Side-chain substitutions in a nanobody against a Sulfuricurvum cofactor biosynthesis protein

The surface covered by this nanobody consisted of one face of a helix, a neighboring strand and nearby loops, with leucines and isoleucines set among polar and acidic side chains. It belonged to a dinitrogenase iron-molybdenum cofactor biosynthesis protein from Sulfuricurvum, and the sequence used may represent a single domain. All structures and outcomes described here were computed, and none was measured.

Target sequence: MHQRIVFPTNEHHGLLSKRDAHFGRANFYTVVKIGADGTIEDVAVVKNEGHKESGCGGAVENICALGADALIVSGIGGSPLKGFAQKGLSVYYDNTSFNVQQSLLAFLDKQLPKMQPEMSCSHH

Starting nanobody: EVQLVESGGGLVQAGGSLRLSCAASGSISNINFSGWYRQAPGKQRVVVASISSSGIIIYSNSVKGRFTISRDNAKNTVYLQMNSLKPEDTAVYYCWLKLYGEPEYWGQGTQVTVSS

Positions are numbered sequentially along each chain, without an antibody numbering scheme. In the starting model, CDR1, CDR2 and CDR3 met the target helix from Q101 to D109, while CDR2 and the framework also reached the target's D37 to I40 segment and its L15 and L16 loop. Each variant carried one substitution and was compared with the template, meaning the best design up to that point.

The substitution of I to V at position 56, in CDR2, increased predicted affinity. Both side chains rested against the target's L108 and D109. Valine keeps the branched, nonpolar shape with one carbon fewer and may have fitted more comfortably, although the unchanged contacts did not reveal the cause. This variant became the template.

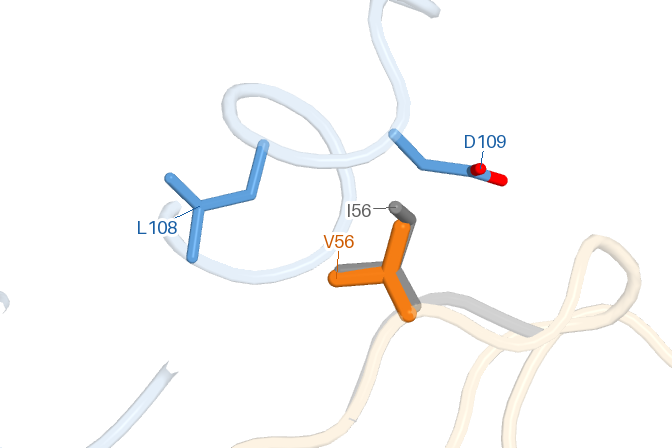
I to V at position 56 beside target L108 and D109, with the old side chain gray, the new one orange and target residues blue. Dashes in these pictures mark polar contacts in a single prediction; the text goes by what most predictions agree on, which may be fewer bonds.

Changing N to T at position 32, in CDR1, was disfavored by the calculation. The asparagine had formed a hydrogen bond to the target's Q111, whereas threonine made no consistent contact. Its shorter side chain probably could not span the gap.

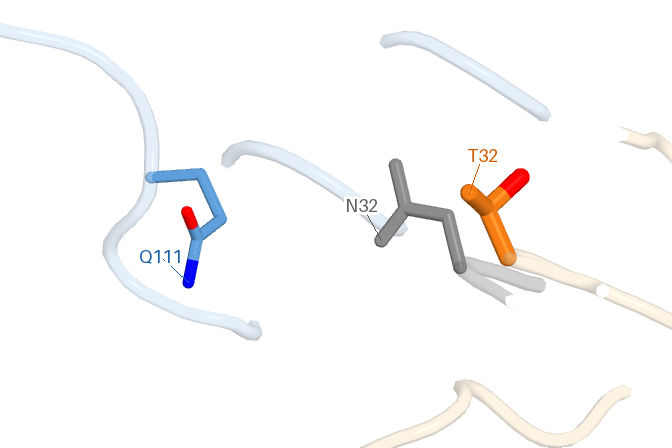
N to T at position 32, with target Q111.

With S to T at position 50, in CDR2, predicted affinity decreased sharply. Threonine still lay against target L105 but lacked the serine's hydrogen bond to target Q101. Binder F33 also lost touch with target Q111, and binder V47 with target L16, though binder Y37 gained packing against Q101. The added methyl group may have crowded this site and shifted its neighbors.

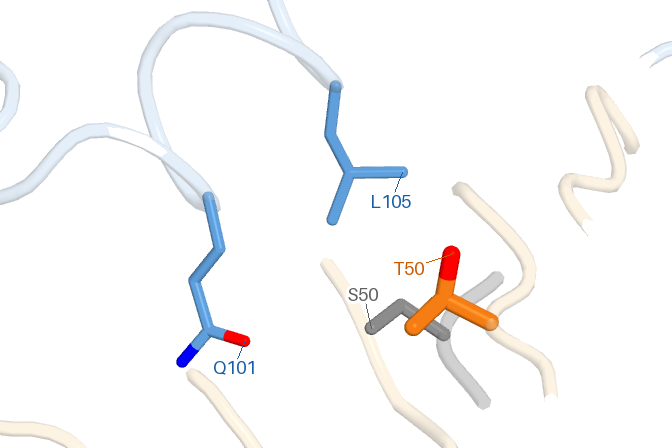
S to T at position 50, with target Q101 and L105.

Replacing E with L at position 104, in CDR3, brought a large predicted loss. Either residue only grazed the target's Q102, and the one contact to disappear was between binder K98 and that glutamine. So small a change hardly explained the result, but a nonpolar leucine may have been poorly suited to these polar surroundings.

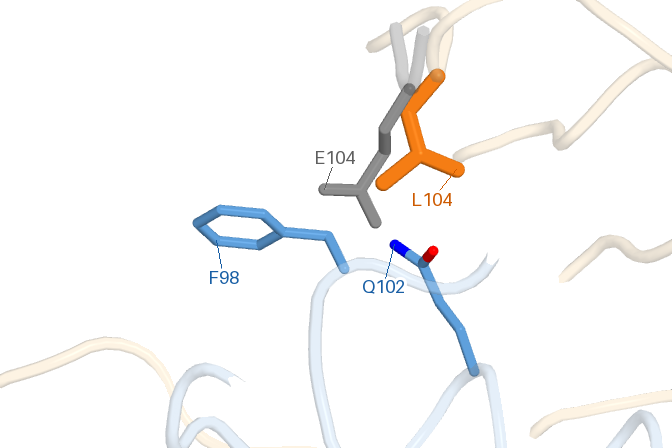
E to L at position 104, with target F98 and Q102.

The variant with K to R at position 98, in CDR3, was inferior by the score. Lysine had simply leaned on target Q102, while arginine formed hydrogen bonds to it and to the backbone of target T96. Elsewhere, some packing was rearranged and binder Y59 lost its backbone hydrogen bond to target G38. Accommodating the bulkier side chain may have cost more than its new bonds returned.

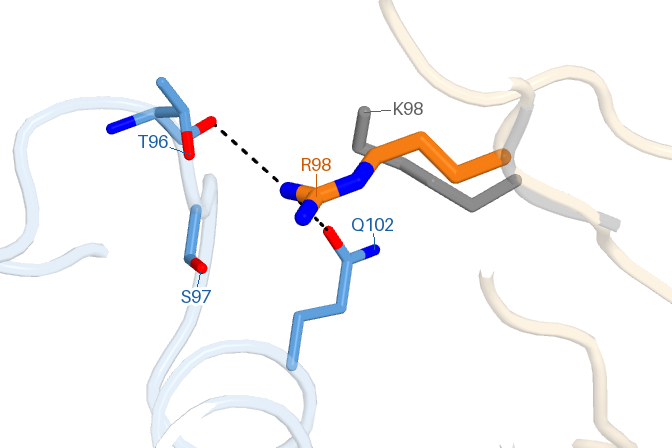
K to R at position 98, with target T96, S97 and Q102.

The substitution of V to H at position 56 was predicted to be strongly deleterious. Where valine had only packed, histidine added hydrogen bonds to target D109 and the backbone of target L108, and binder S53 and S54 also gained bonds to D109. However, binder Y59 lost its backbone pairing with target G38 and I40. The ring seemed to draw CDR2 toward the helix at the expense of the strand, consistent with a site that preferred a compact residue.

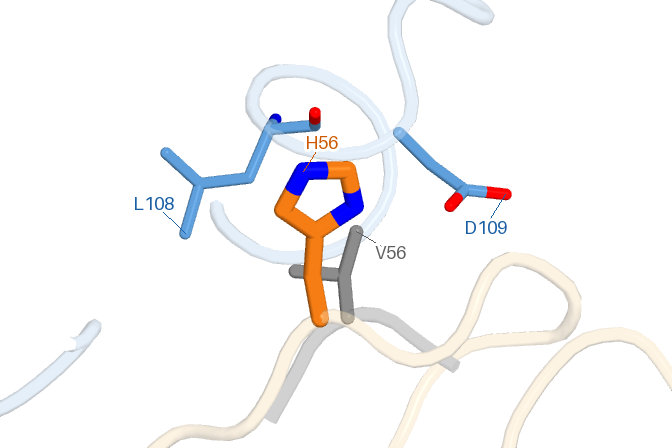
V to H at position 56, with target L108 and D109.

For N to G at position 32, the predicted loss was large. As with threonine, the hydrogen bond to target Q111 vanished and no lasting contact replaced it. Packing on target L105 also passed from binder S50 to S52. Glycine may additionally have loosened CDR1, which would account for its faring worse than threonine.

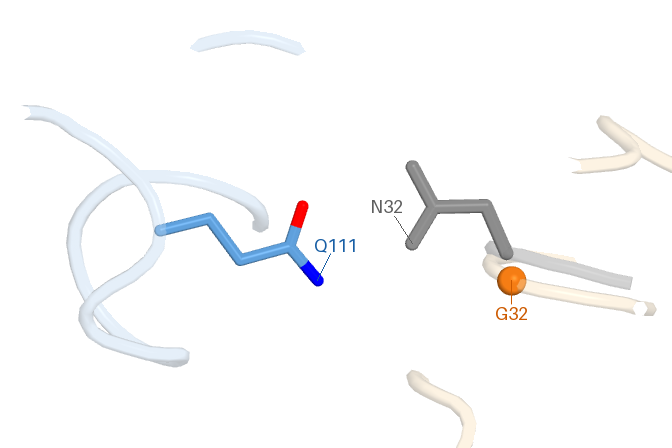
N to G at position 32, with target Q111.

Exchanging F for T at position 33, in CDR1, was heavily disfavored by the calculation. The phenyl ring had covered the target's Q102, L105, A106 and Q111. The variant could not be placed on the target with confidence, so its contacts could not be interpreted, but threonine offers far less surface to lay along a helix.

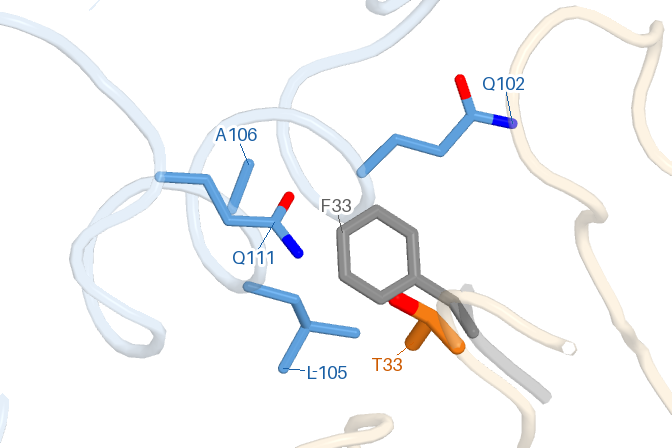
F to T at position 33, with target Q102, L105, A106 and Q111.

The change of K to A at position 98 was predicted to be beneficial. Alanine still touched target Q102, and the backbone of binder E102 now formed a hydrogen bond to that glutamine. Binder Y37 gained packing on target Q101, V47 moved from target L16 and Q101 to I40, and S50 gave up its bond to Q101. Taken with the arginine result, this suggested that a long, positively charged side chain hindered CDR3 from settling against the helix. The template now carried V56 and A98.

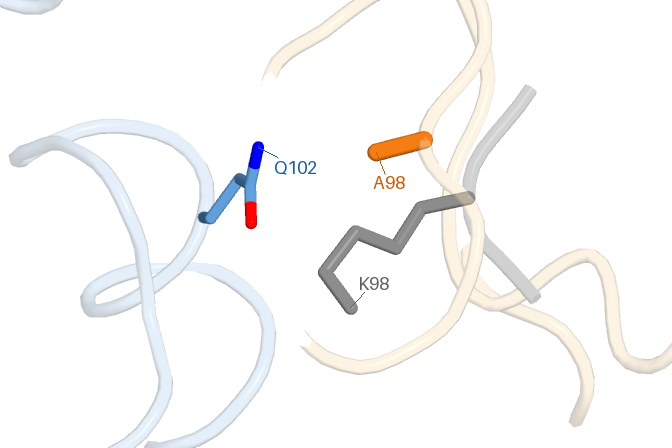
K to A at position 98, with target Q102.

Changing S to R at position 54, in CDR2, was predicted to be neutral. Serine had made a hydrogen bond to target D109, and arginine instead packed against that residue, bonded to its backbone and formed a salt bridge with it. Meanwhile the salt bridge between binder K64 and target D37 was lost. Exposed charge pairs often yield little once the displaced water is accounted for, which may have applied here. Serine was retained.

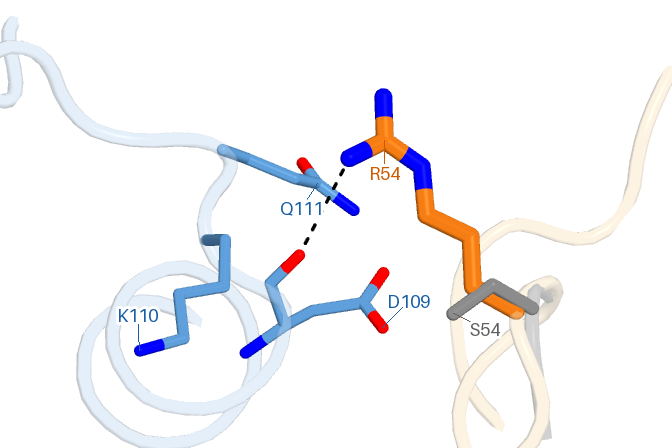
S to R at position 54, with target D109, K110 and Q111.

With E to Q at position 102, in CDR3, predicted affinity was essentially unchanged. This binder residue bonded to the target's Q102 through its backbone both before and after, so its charge was probably unimportant. The bridge from binder K64 to target D37 was again absent.

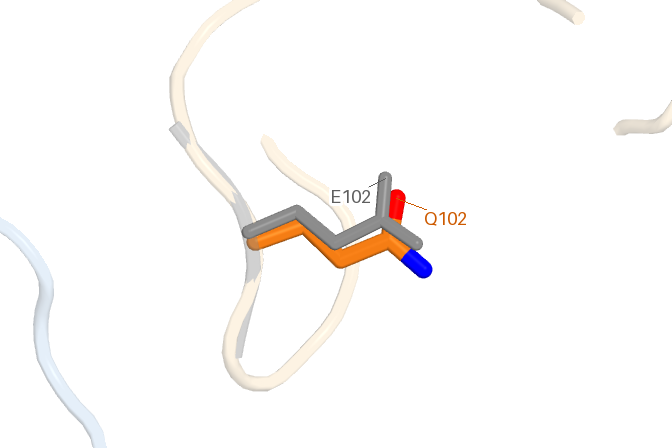
E to Q at position 102, with no target residue near enough to be drawn.

The substitution of F to S at position 33 decreased predicted affinity. Of the ring's broad footprint, serine kept only the contact with target L105. Binder N32 swung from target Q111 to Q102 and binder S53 found a hydrogen bond to target D109, while V56 and I58 of the binder each lost some packing on the helix. The new polar contacts apparently could not make up for the missing aromatic surface.

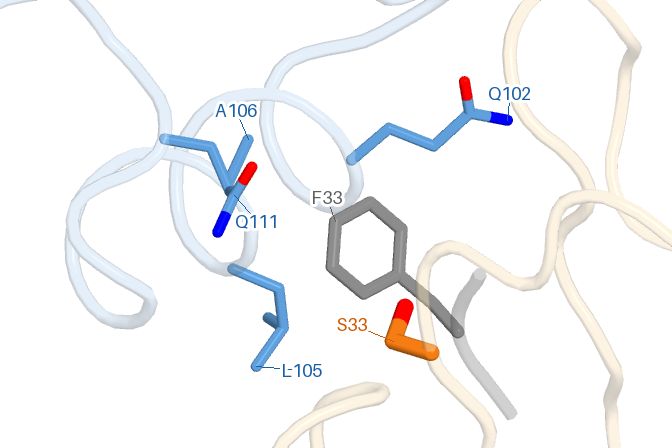
F to S at position 33, with target Q102, L105, A106 and Q111.

A variant with E to H at position 102 was about level with the template by the score. The backbone hydrogen bond to target Q102 persisted, and binder K64 again parted from target D37. Acid, amide and imidazole thus behaved alike, as expected if this position contributed mainly through its main chain.

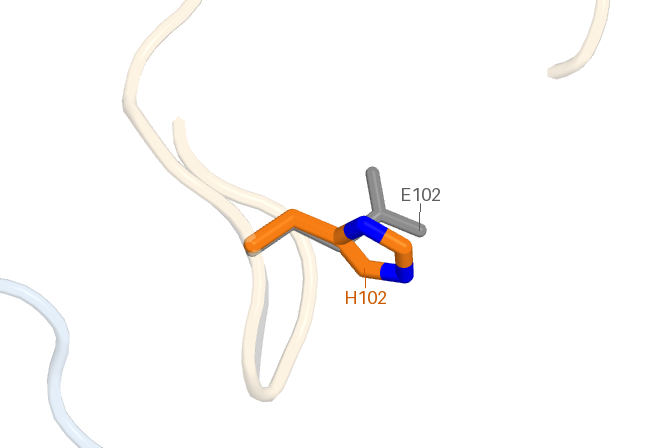
E to H at position 102, with no target residue near enough to be drawn.

When F to T at position 33 was tried again, now on the template containing A98, it gave a large predicted loss. Threonine reached only target L105. Binder N32 lost its bond to target Q111 and binder S52 lost hold of target D109, although S50 regained its bond to target Q101. Both small replacements pointed to a need for the ring, but the contacts did not clearly explain why threonine fared worse than serine.

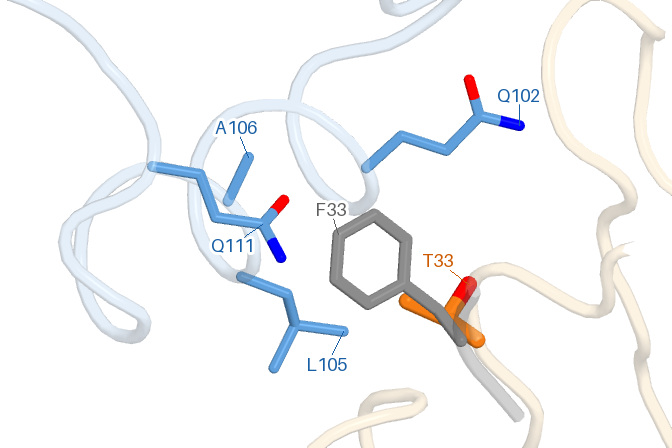
F to T at position 33 on the A98 template, with target Q102, L105, A106 and Q111.

Replacing P with T at position 103, in CDR3, was neither favored nor disfavored by the calculation. Proline had packed against the target's F98, whereas threonine only brushed F98 and Q102, and the bridge from binder K64 to target D37 dropped out. The proline's packing therefore seemed to be a minor contribution.

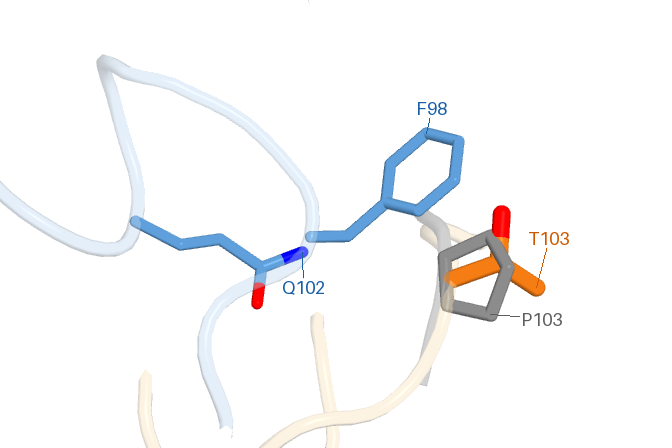
P to T at position 103, with target F98 and Q102.

The change of Y to Q at position 100, in CDR3, brought no appreciable predicted gain or loss. Tyrosine had no stable target contact in this template, and glutamine made only a glancing one with target T96. The salt bridge from binder K64 to target D37 disappeared here too, and its loss in several unrelated neutral variants suggested that it was marginal.

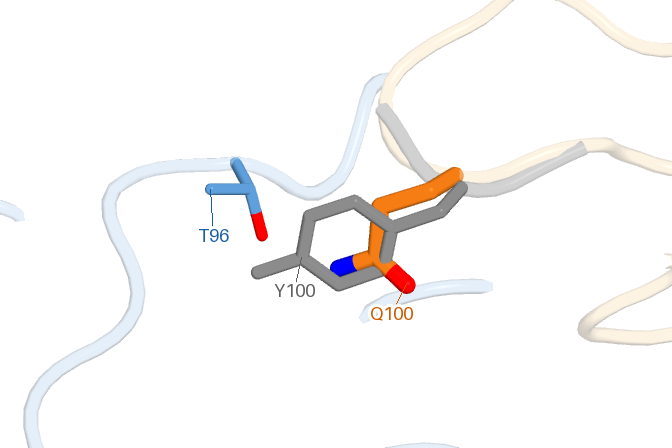
Y to Q at position 100, with target T96.

The variant with S to T at position 52, in CDR2, was superior by the score. Threonine kept the hydrogen bond to target D109 and packed against target L105 instead of D109, plausibly through its added methyl group. Binder N61 gained a backbone hydrogen bond with target I40, binder I58 traded target L105 for T39, and binder Y100 met target S97. Binder N32 and A98 lost their contacts with target Q111 and Q102, respectively. Threonine appeared to suit a spot between a leucine and a carboxylate, and it was carried forward.

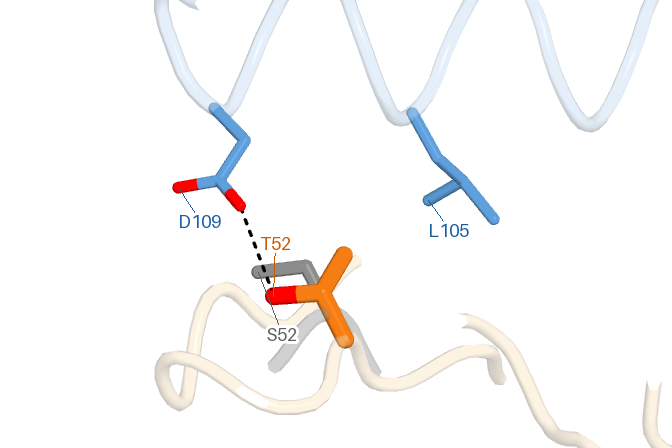
S to T at position 52, with target L105 and D109.

That variant was the best overall, combining T52, V56 and A98. It had a confidently modelled interface and was far superior to the starting nanobody by the score.

Final nanobody: EVQLVESGGGLVQAGGSLRLSCAASGSISNINFSGWYRQAPGKQRVVVASITSSGVIIYSNSVKGRFTISRDNAKNTVYLQMNSLKPEDTAVYYCWLALYGEPEYWGQGTQVTVSS

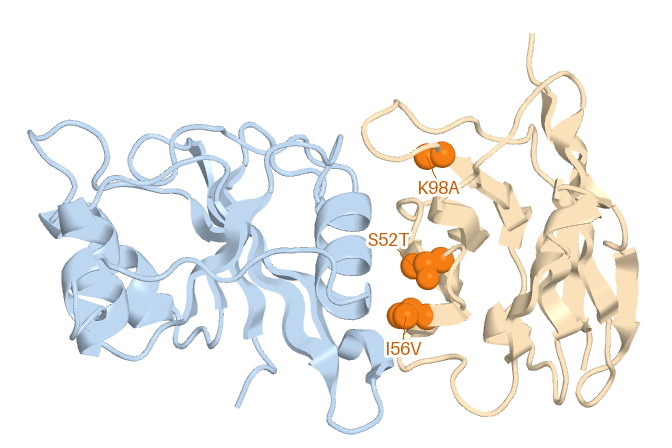
The whole final complex, with the target pale blue, the binder pale orange and side chains that differ from the start shown as orange spheres.

On this target, the predictions favored a large aromatic side chain at binder position 33, lying across the helix at Q102, L105 and A106. In CDR2 they favored compact residues: serine at 50 against target L105, threonine at 52 between L105 and D109, and valine at 56 against L108 and D109. The best model also paired the backbones of binder Y59 and N61 with target I40, and placed binder Y37 and W96 against target Q101. In CDR3, alanine was preferred at 98, and so was glutamate at 104, which in the final model formed hydrogen bonds to target N99, Q101 and Q102. Asparagine was preferred at 32, although its bond to target Q111 did not survive in that model. Positions 54, 100, 102 and 103 tolerated the replacements tried.

The calculation disfavored small residues at 33, threonine or glycine at 32, threonine at 50, histidine at 56, long basic side chains at 98 and leucine at 104. Extra side-chain hydrogen bonds did not by themselves raise predicted affinity, and they accompanied predicted losses when the backbone pairing with the target strand was disturbed.